Mutating an antibody Fv against glycine cleavage system H protein

The target is the glycine cleavage system H protein of a Sordariomycetes fungus. The site consists mostly of strands and loops, where small side chains lie among a tyrosine and several acidic residues.

Target sequence: MIKRYTQDHEWIDLSADRKRATIGVSEYAAKELGDVVYVELPIVGEVIEQGDAMGAVESVKSASDINAPIRCKITDGNSTLEAKPSTINDVPEDDSNGGGWIAKVEVDETGAKQFDELMDAEAYKAFITE

Starting Fv: VH: QVQLQESGPGLVKPSETLSLTCTVSGFPVNSLPLHWVRQAPGKGLEWLGVIYTNGGTRYNTPFTSRLTISVDTSKNQFSLKLSSVTAADTAVYYCARSRLLLLDHWGQGTLVTVSS VL: EIVLTQSPDFQSVTPKEKVTITCRASQSVGNKLHWYQQKPDQSPKLLIKHASTLVSGIPSRFSGSGSGTDFTLTINSLEAEDAATYYCQQSHSFPWTFGQGTKLEIK

Structure prediction before any mutation:
């Protein structure tokens, strides 16, 4: 599992075989949003192009899209966020059960190539401190 | 196939409560956020508020004390109640659905006139 | 609250002409600016999402541009059925707000 980040503060954790991934919002994004009150989950089965909205997060102060980091097909949405959207604030980058991940996806060759262009953790850390 | 339809009285007296229902079809009423928007005659659109799938609500600031949005899943409907109305509340009222922060489907609108 | 100011309020236009409508936000809305068309006695219809993305089923003569505070809706070759009022709307911050509208009429 290899984690990379977008300029829009999504993370994606790609499997070793590069065919599956988990997507969520970064810790930085969760802090910037403030208290999350609603998460609109992706629709299972949809194919989403890189940069297109796949879900949304609403906090007490604002709303933001969750954009697909890569071309992918949605296989699962984190339904626990429907009852407890604040999990995103608590554990935004946890991809386990009870974690704040947003979607699980299938990745094709196009999506895997797009993944290689994303920021690694070191580049992302430099990006958010500029 | 996705449809929203407003219904309710077309005339409401000042100081009373304006009450409208939106019947939705083609999707469960609790599956996406639902909004009310109004338009005074000859005027622009004004967003009133939203009810989320978890029952949480958010209202436009001038309406926080007078507006209630609620859902009845058994009838696949959601509703608006606006208390203490005046002539300024005369408008066409629309219900609408959002997906990914976009108002993608609207009802046809219903005119409510506030008059004695 | 974010105020959206459209220009012009009203325009009478000859068919086949290019029409440009502007929307200025009182503070940045990023790309969270959307355009709606409302024909007489009808509900609003979404035309352009996220400043520039054409909604499926909307004619290609419609386009949008801009980001931040300054946005433009363009109708490249106006047709008679385009006579309507056009609204911009922001979804960046609550409350959601609309511009005051731009009414287009055909000469």
């Amino acid at each position: 599992m290899i984690k990379r980040y977008t300029q829009d503060h999504e993370w994606i954790d790609l499997s070793a075989d590069r065919k599956r991934a988990t997507i969520g919002v970064s810790e930085y994004a969760a802090k910037e949003l403030g208290d999350v009150v609603y998460v609109e989950l992706p629709i299972v089965g949809e194919v989403i192009e890189q940069g297109d909205a796949m879900g949304a997060v609403e906090s007490v102060k604002s709303a933001s899209d969750i954009n697909a980091p890569i071309r992918c097909k949605i296989t699962d949405g984190n339904s626990t966020l429907e009852a407890k959207p604040s999990t995103i604030n608590d554990v935004p980058e946890d991809d386990s059960n009870g974690g704040g991940w947003i979607a699980k996806v299938e990745v094709d060759e196009t999506g895997a190539k797009q993944f290689d262009e994303l920021m690694d953790a070191e580049a992302y850390k430099a990006f958010i401190t500029e | 196939q996705v449809q929203l339809q407003e219904s309710g009285p077309g005339l409401v007296k000042p100081s009373e409560t304006l009450s409208l229902t939106c019947t939705v079809s083609g999707f469960p009423v609790n599956s996406l956020p639902l909004h009310w928007v109004r338009q005074a005659p000859g005027k622009g659109l004004e967003w009133l508020g939203v009810i989320y799938t978890n029952g949480g609500t958010r209202y436009n600031t001038p309406f926080t004390s007078r507006l209630t949005i609620s859902v009845d899943t058994s009838k696949n409907q959601f509703s608006l109640k606006l208390s203490s109305v005046t002539a300024a509340d005369t408008a066409v009222y629309y219900c609408a659905r959002s997906r990914l922060l976009l108002l993608d489907h609207w009802g046809q609108g219903t005119l409510v006139t506030v008059s004695s | 609250e974010i105020v959206l100011t459209q220009s012009p309020d009203f325009q009478s236009v000859t068919p086949k002409e290019k029409v440009t409508i502007t929307c200025r936000a009182s503070q940045s809305v990023g790309n969270k600016l959307h355009w709606y068309q409302q024909k007489p006695d009808q509900s609003p219809k979404l035309l352009i999402k996220h400043a520039s993305t054409l909604v499926s089923g909307i004619p290609s003569r419609f386009s949008g541009s801009g980001s931040g505070t300054d946005f433009t809706l363009t109708i490249n070759s106006l047709e008679a059925e385009d006579a309507a009022t056009y609204y911009c709307q922001q979804s960046h911050s609550f409350p959601w707000t609309f511009g005051q509208g731009t009414k287009l009429e055909i000469k």

HC and LC mark the antibody's heavy and light chains, and numbering runs sequentially along each chain. All structures and binding effects here are computed, and would need checking at the bench.

The first variant is HC L101F. The leucine, in CDR-H3, rests against target Ala56, Glu58, Ala63 and Ser64. By the model's reckoning, this variant is a far weaker binder than the starting design. Phenylalanine keeps only Ala56 and Ala63, and although the HC gains contacts elsewhere, the LC loses some with target Ser62, Ala63 and Asp65. The ring is probably too bulky here. The start remains the working design.

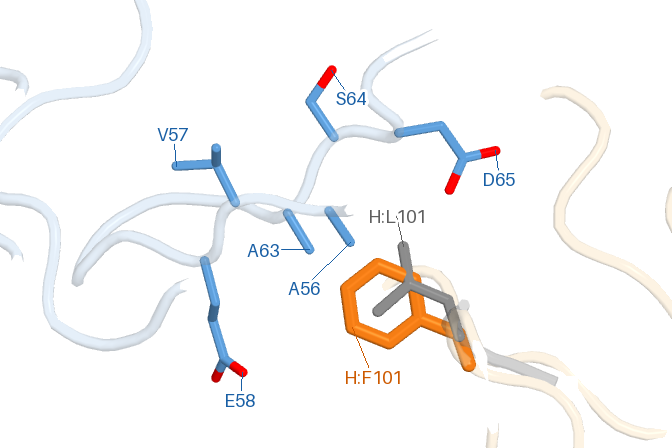
HC L101F, with the old side chain in gray, the new one in orange, and target residues including Ala56, Glu58 and Ala63 in blue. Here and below, any dashes link polar atoms that lie close in one sampled model; some don't hold up in repeat predictions, and the text doesn't count them.

Next come LC K32N and H92S together. Lys32 forms a salt bridge with target Asp65, while His92 just grazes target Ser62 and Ala63. Predicted binding holds, and the pair is not kept. The salt bridge goes, and LC Ser92 makes a backbone-to-backbone hydrogen bond with target Ala63, so a loss and a gain may cancel.

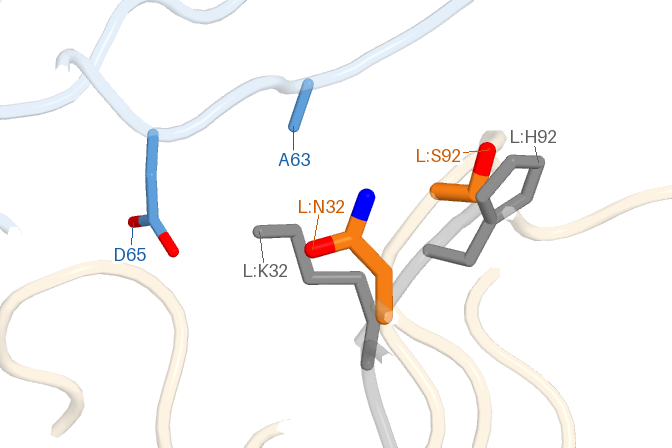
LC K32N and H92S beside target Ala63 and Asp65.

Another variant pairs HC R58K with HC L100H. Arg58 hydrogen-bonds to the backbone of target Ser59 and Val60. Leu100 lies on target Ala53 and Gly55, with its backbone bonded to target Glu40. If you make both mutations, predicted binding drops sharply. No reliable bound structure emerges, so contacts cannot explain the loss, and neither mutation can be singled out.

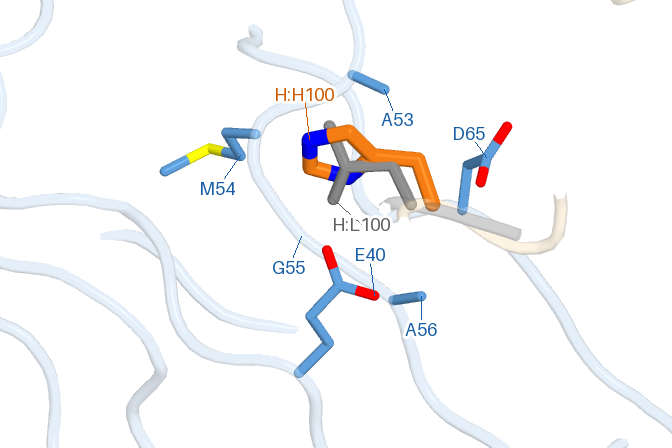
HC L100H near target Glu40, Ala53 and Gly55.

HC L100Q changes only that leucine over target Ala53 and Gly55. Under this mutation, the interface is expected to become far weaker. Again the Fv cannot be placed with confidence. Alanine and glycine offer a polar side chain little in return for burial, which may be why leucine suits this patch.

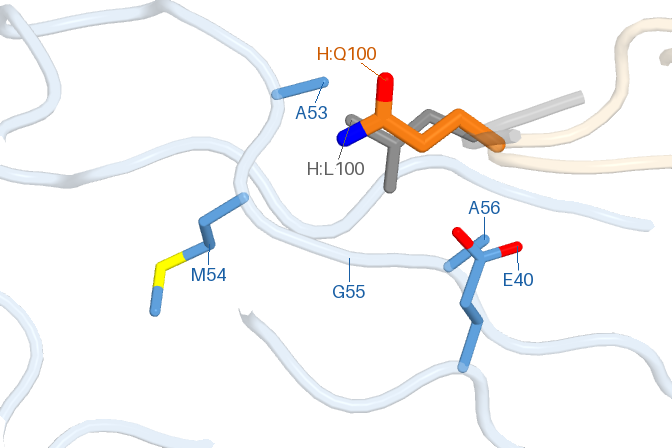
HC L100Q near target Glu40, Ala53 and Gly55.

LC H50T and F94Y are tried together. His50 hydrogen-bonds to target Asp65, and Phe94 leans on target Glu58, Ser62 and Ala63. The model reckons this variant a stronger binder, and it becomes the working design. LC Thr50 has no steady partner, while LC Tyr94 both touches and hydrogen-bonds to target Glu58. The new bond could help, but so could removing the histidine.

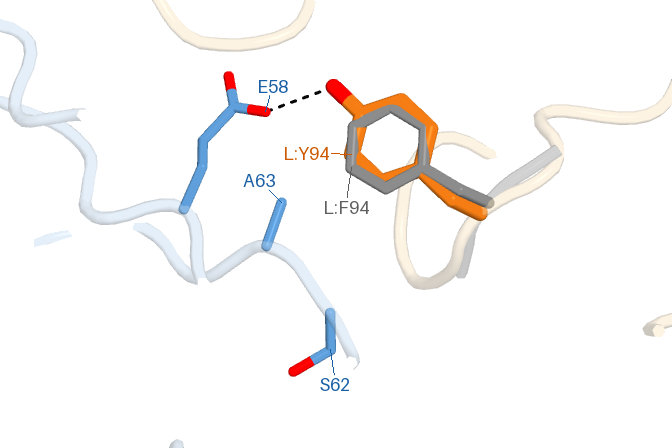
LC F94Y with target Glu58, Ser62 and Ala63.

HC Y52H alters a CDR-H2 tyrosine that sits against target Tyr38 and Glu58 and hydrogen-bonds to the latter. Computed binding improves, and the mutation is carried forward. Histidine keeps the Tyr38 contact and the Glu58 bond. HC Thr53 now hydrogen-bonds to Tyr38 instead of packing against it, while the loop loses bonds to the backbone of target Val37 and Val60. A ring NH may be better placed for Glu58 than the tyrosine hydroxyl.

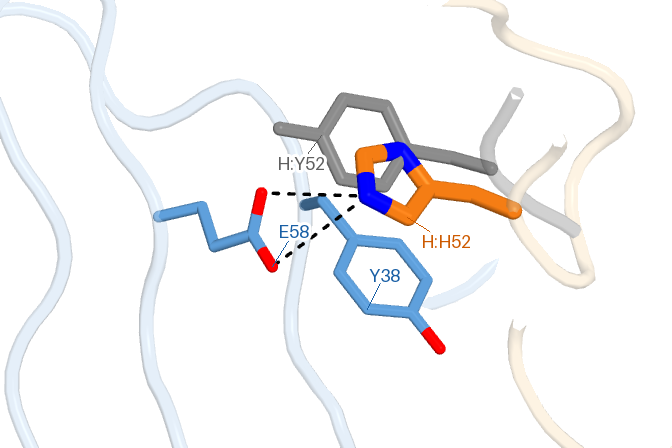
HC Y52H with target Tyr38 and Glu58.

HC T53W replaces the threonine now bonded to target Tyr38. Make this change and modelled binding goes down, so threonine stays. Tryptophan spreads over target Tyr38 and Glu82, but the added packing apparently does not pay for the lost hydrogen bond or the extra bulk.

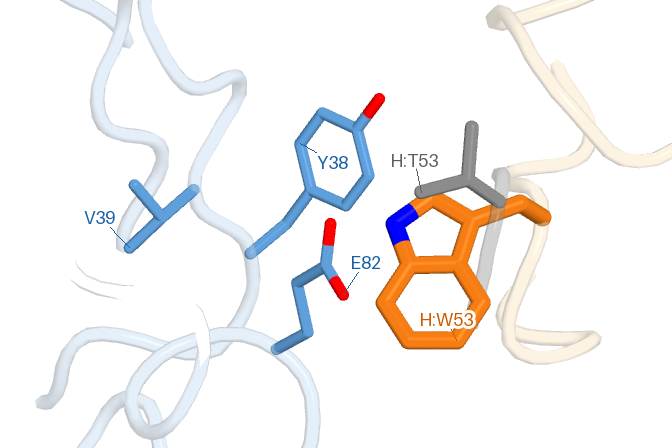
HC T53W with target Tyr38, Val39 and Glu82.

LC T50I concerns a CDR-L2 residue that only skims target Asp65. With isoleucine there, the predicted interface is neither stronger nor weaker, and threonine is retained. Isoleucine also scarcely reaches Asp65, which suggests that neither side chain contributes much.

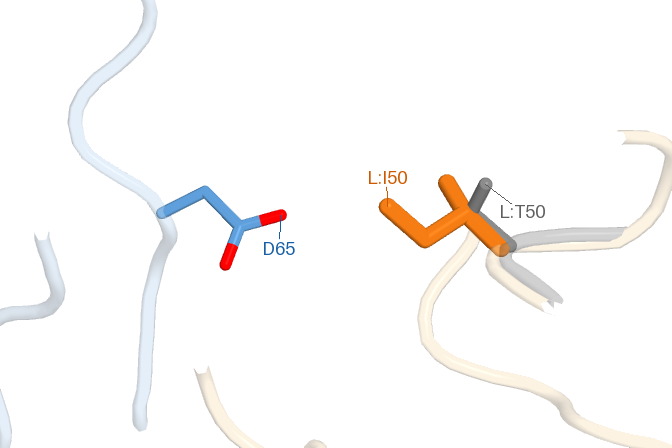
LC T50I near target Asp65.

HC H52W replaces the histidine that contacts target Tyr38 and bonds to target Glu58. In the model, this variant binds about as well as the working design, which keeps histidine. Tryptophan covers target Val37, Tyr38 and Val60 and preserves the Glu58 bond, though HC Arg99 loses contacts with target Glu40 and Leu41. Histidine and tryptophan share a ring NH that tyrosine lacks, so the donor may matter more than size.

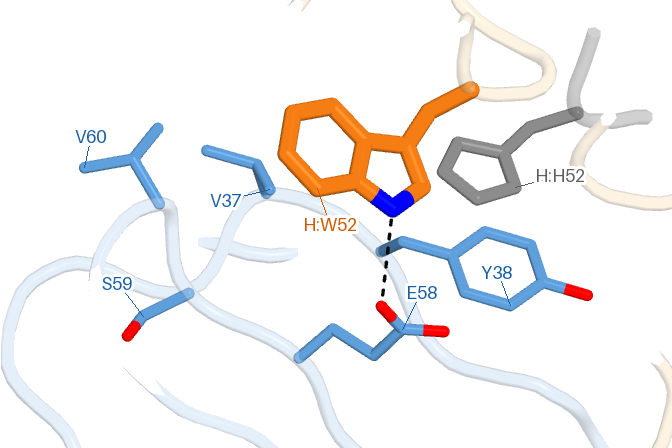
HC H52W among target Val37, Tyr38, Glu58 and Val60.

HC N54K comes with HC L101Y. Asn54 at this point merely brushes target Val37, Tyr38 and Glu82, while Leu101 still nestles among target Ala56, Glu58, Ala63 and Ser64. Predicted binding worsens greatly, and there is no trustworthy complex to inspect. Given the phenylalanine result, the ring at HC 101 is a plausible cause, although the lysine may contribute.

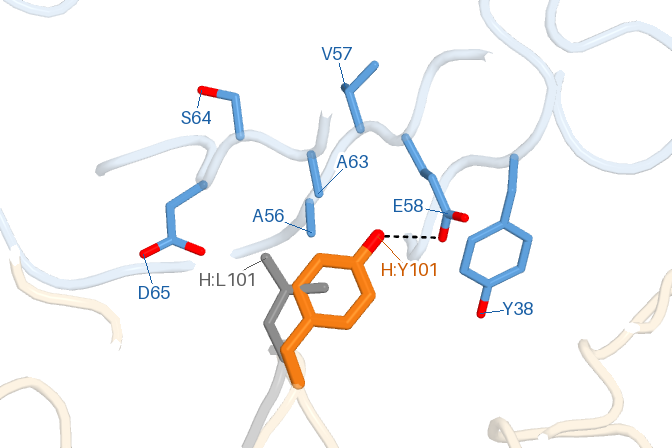
HC L101Y near target Ala56, Glu58, Ala63 and Ser64.

HC R58S shortens an arginine that, in the working design, only lightly touches target Val37, Ser59 and Val60. If you put serine there, expected binding goes down. Serine makes no consistent contact. Such faint contacts explain little, though arginine's reach or its charge near an acidic surface may count.

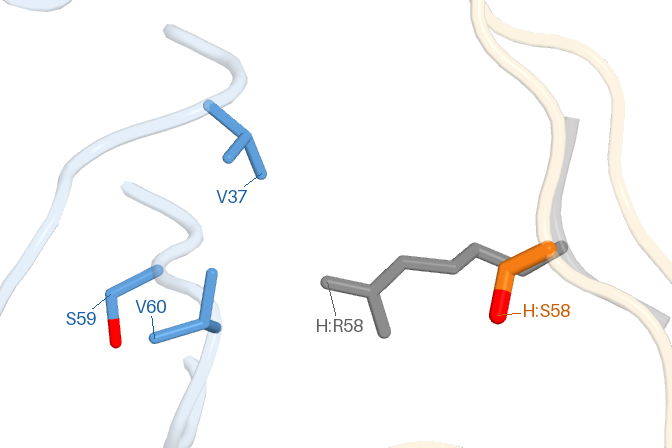
HC R58S near target Val37, Ser59 and Val60.

HC R58S is then combined with HC R99Y. Arg99, in CDR-H3, forms a salt bridge with target Glu40, lies against it and target Ile43, and hydrogen-bonds to the backbone of target Leu41 and Met54. Under the pair, the interface is predicted to become far weaker, so both arginines stay. Tyrosine retains only Ile43, and the serine again has no steady partner. The loss exceeds that from R58S alone, pointing to the polar network of Arg99.

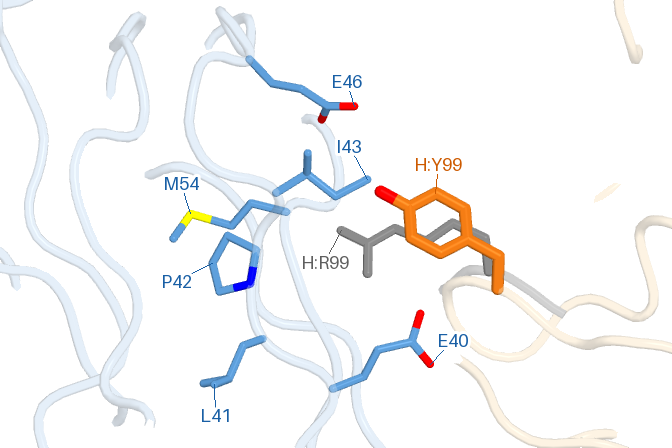
HC R99Y with target Glu40, Leu41, Ile43 and Met54.

LC Y94S removes the CDR-L3 ring that touches and hydrogen-bonds to target Glu58. By the model's estimate, this variant is a stronger binder, and it becomes the working design. Serine has no stable target contact, but HC His52 now packs against target Glu58 and HC Asn54 regains its bond to the backbone of target Val37. Perhaps the smaller residue lets CDR-H2 settle. The tyrosine's hydrogen bond appears dispensable.

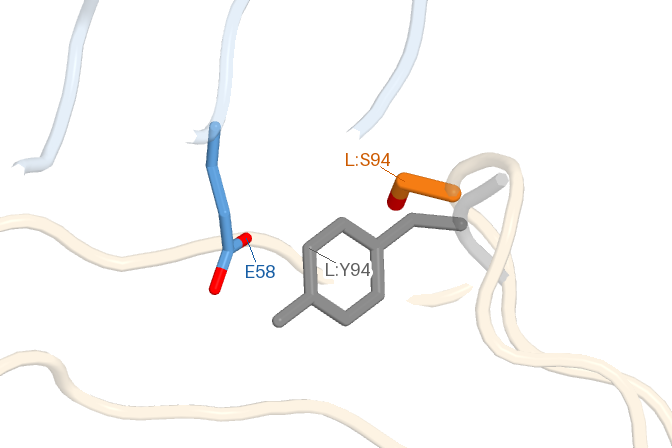
LC Y94S near target Glu58.

HC L101I swaps in an isomer of the leucine, which now rests on target Ala56, Glu58 and Ala63. Computed binding worsens sharply, and leucine stays. Isoleucine reaches only Ala63, probably because it branches closer to the backbone. Taken with the aromatic variants, this suggests that shape matters here beyond hydrophobicity.

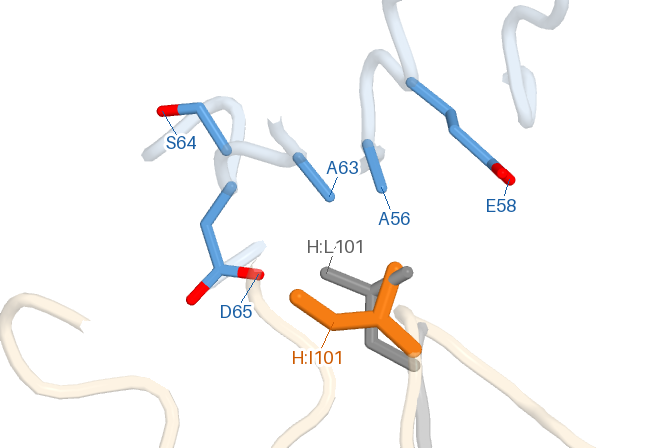
HC L101I with target Ala56, Glu58 and Ala63.

LC H92F changes a histidine whose backbone now bonds to that of target Ala63. If you make this mutation, predicted binding stays put, and it is not adopted. Phenylalanine keeps the bond and touches target Ser62, while LC Ser93 bonds to the backbone of target Lys61. The Ala63 bond also formed with serine, so the side chain seems secondary.

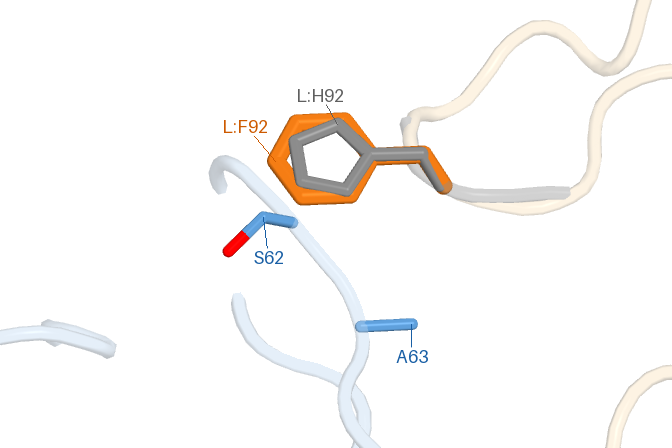
LC H92F beside target Ser62 and Ala63.

The best design carries HC Y52H, LC H50T and LC F94S, the last reached by way of tyrosine. It is predicted to bind far better than the start, with a confidently modelled interface.

Final Fv: VH: QVQLQESGPGLVKPSETLSLTCTVSGFPVNSLPLHWVRQAPGKGLEWLGVIHTNGGTRYNTPFTSRLTISVDTSKNQFSLKLSSVTAADTAVYYCARSRLLLLDHWGQGTLVTVSS VL: EIVLTQSPDFQSVTPKEKVTITCRASQSVGNKLHWYQQKPDQSPKLLIKTASTLVSGIPSRFSGSGSGTDFTLTINSLEAEDAATYYCQQSHSSPWTFGQGTKLEIK

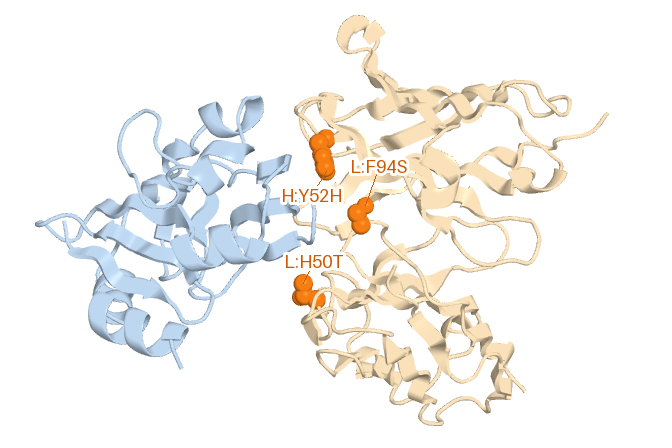
The final complex, with the target in pale blue, the Fv in pale orange, and the side chains from HC Y52H, LC H50T and LC F94S as orange spheres.

The predictions favor an interface built on CDR-H3: HC Arg99 to pair with target Glu40, HC Leu100 over target Ala53 and Gly55, and HC Leu101 against target Ala56, Glu58 and Ala63. In CDR-H2 they favor histidine or tryptophan at HC 52 to engage target Tyr38 and Glu58, threonine over tryptophan at HC 53, and arginine at HC 58. The LC is more permissive, with a small serine preferred at 94 and latitude at 50 and 92. They argue against an aromatic or beta-branched residue at HC 101, a polar one at HC 100, and giving up either arginine.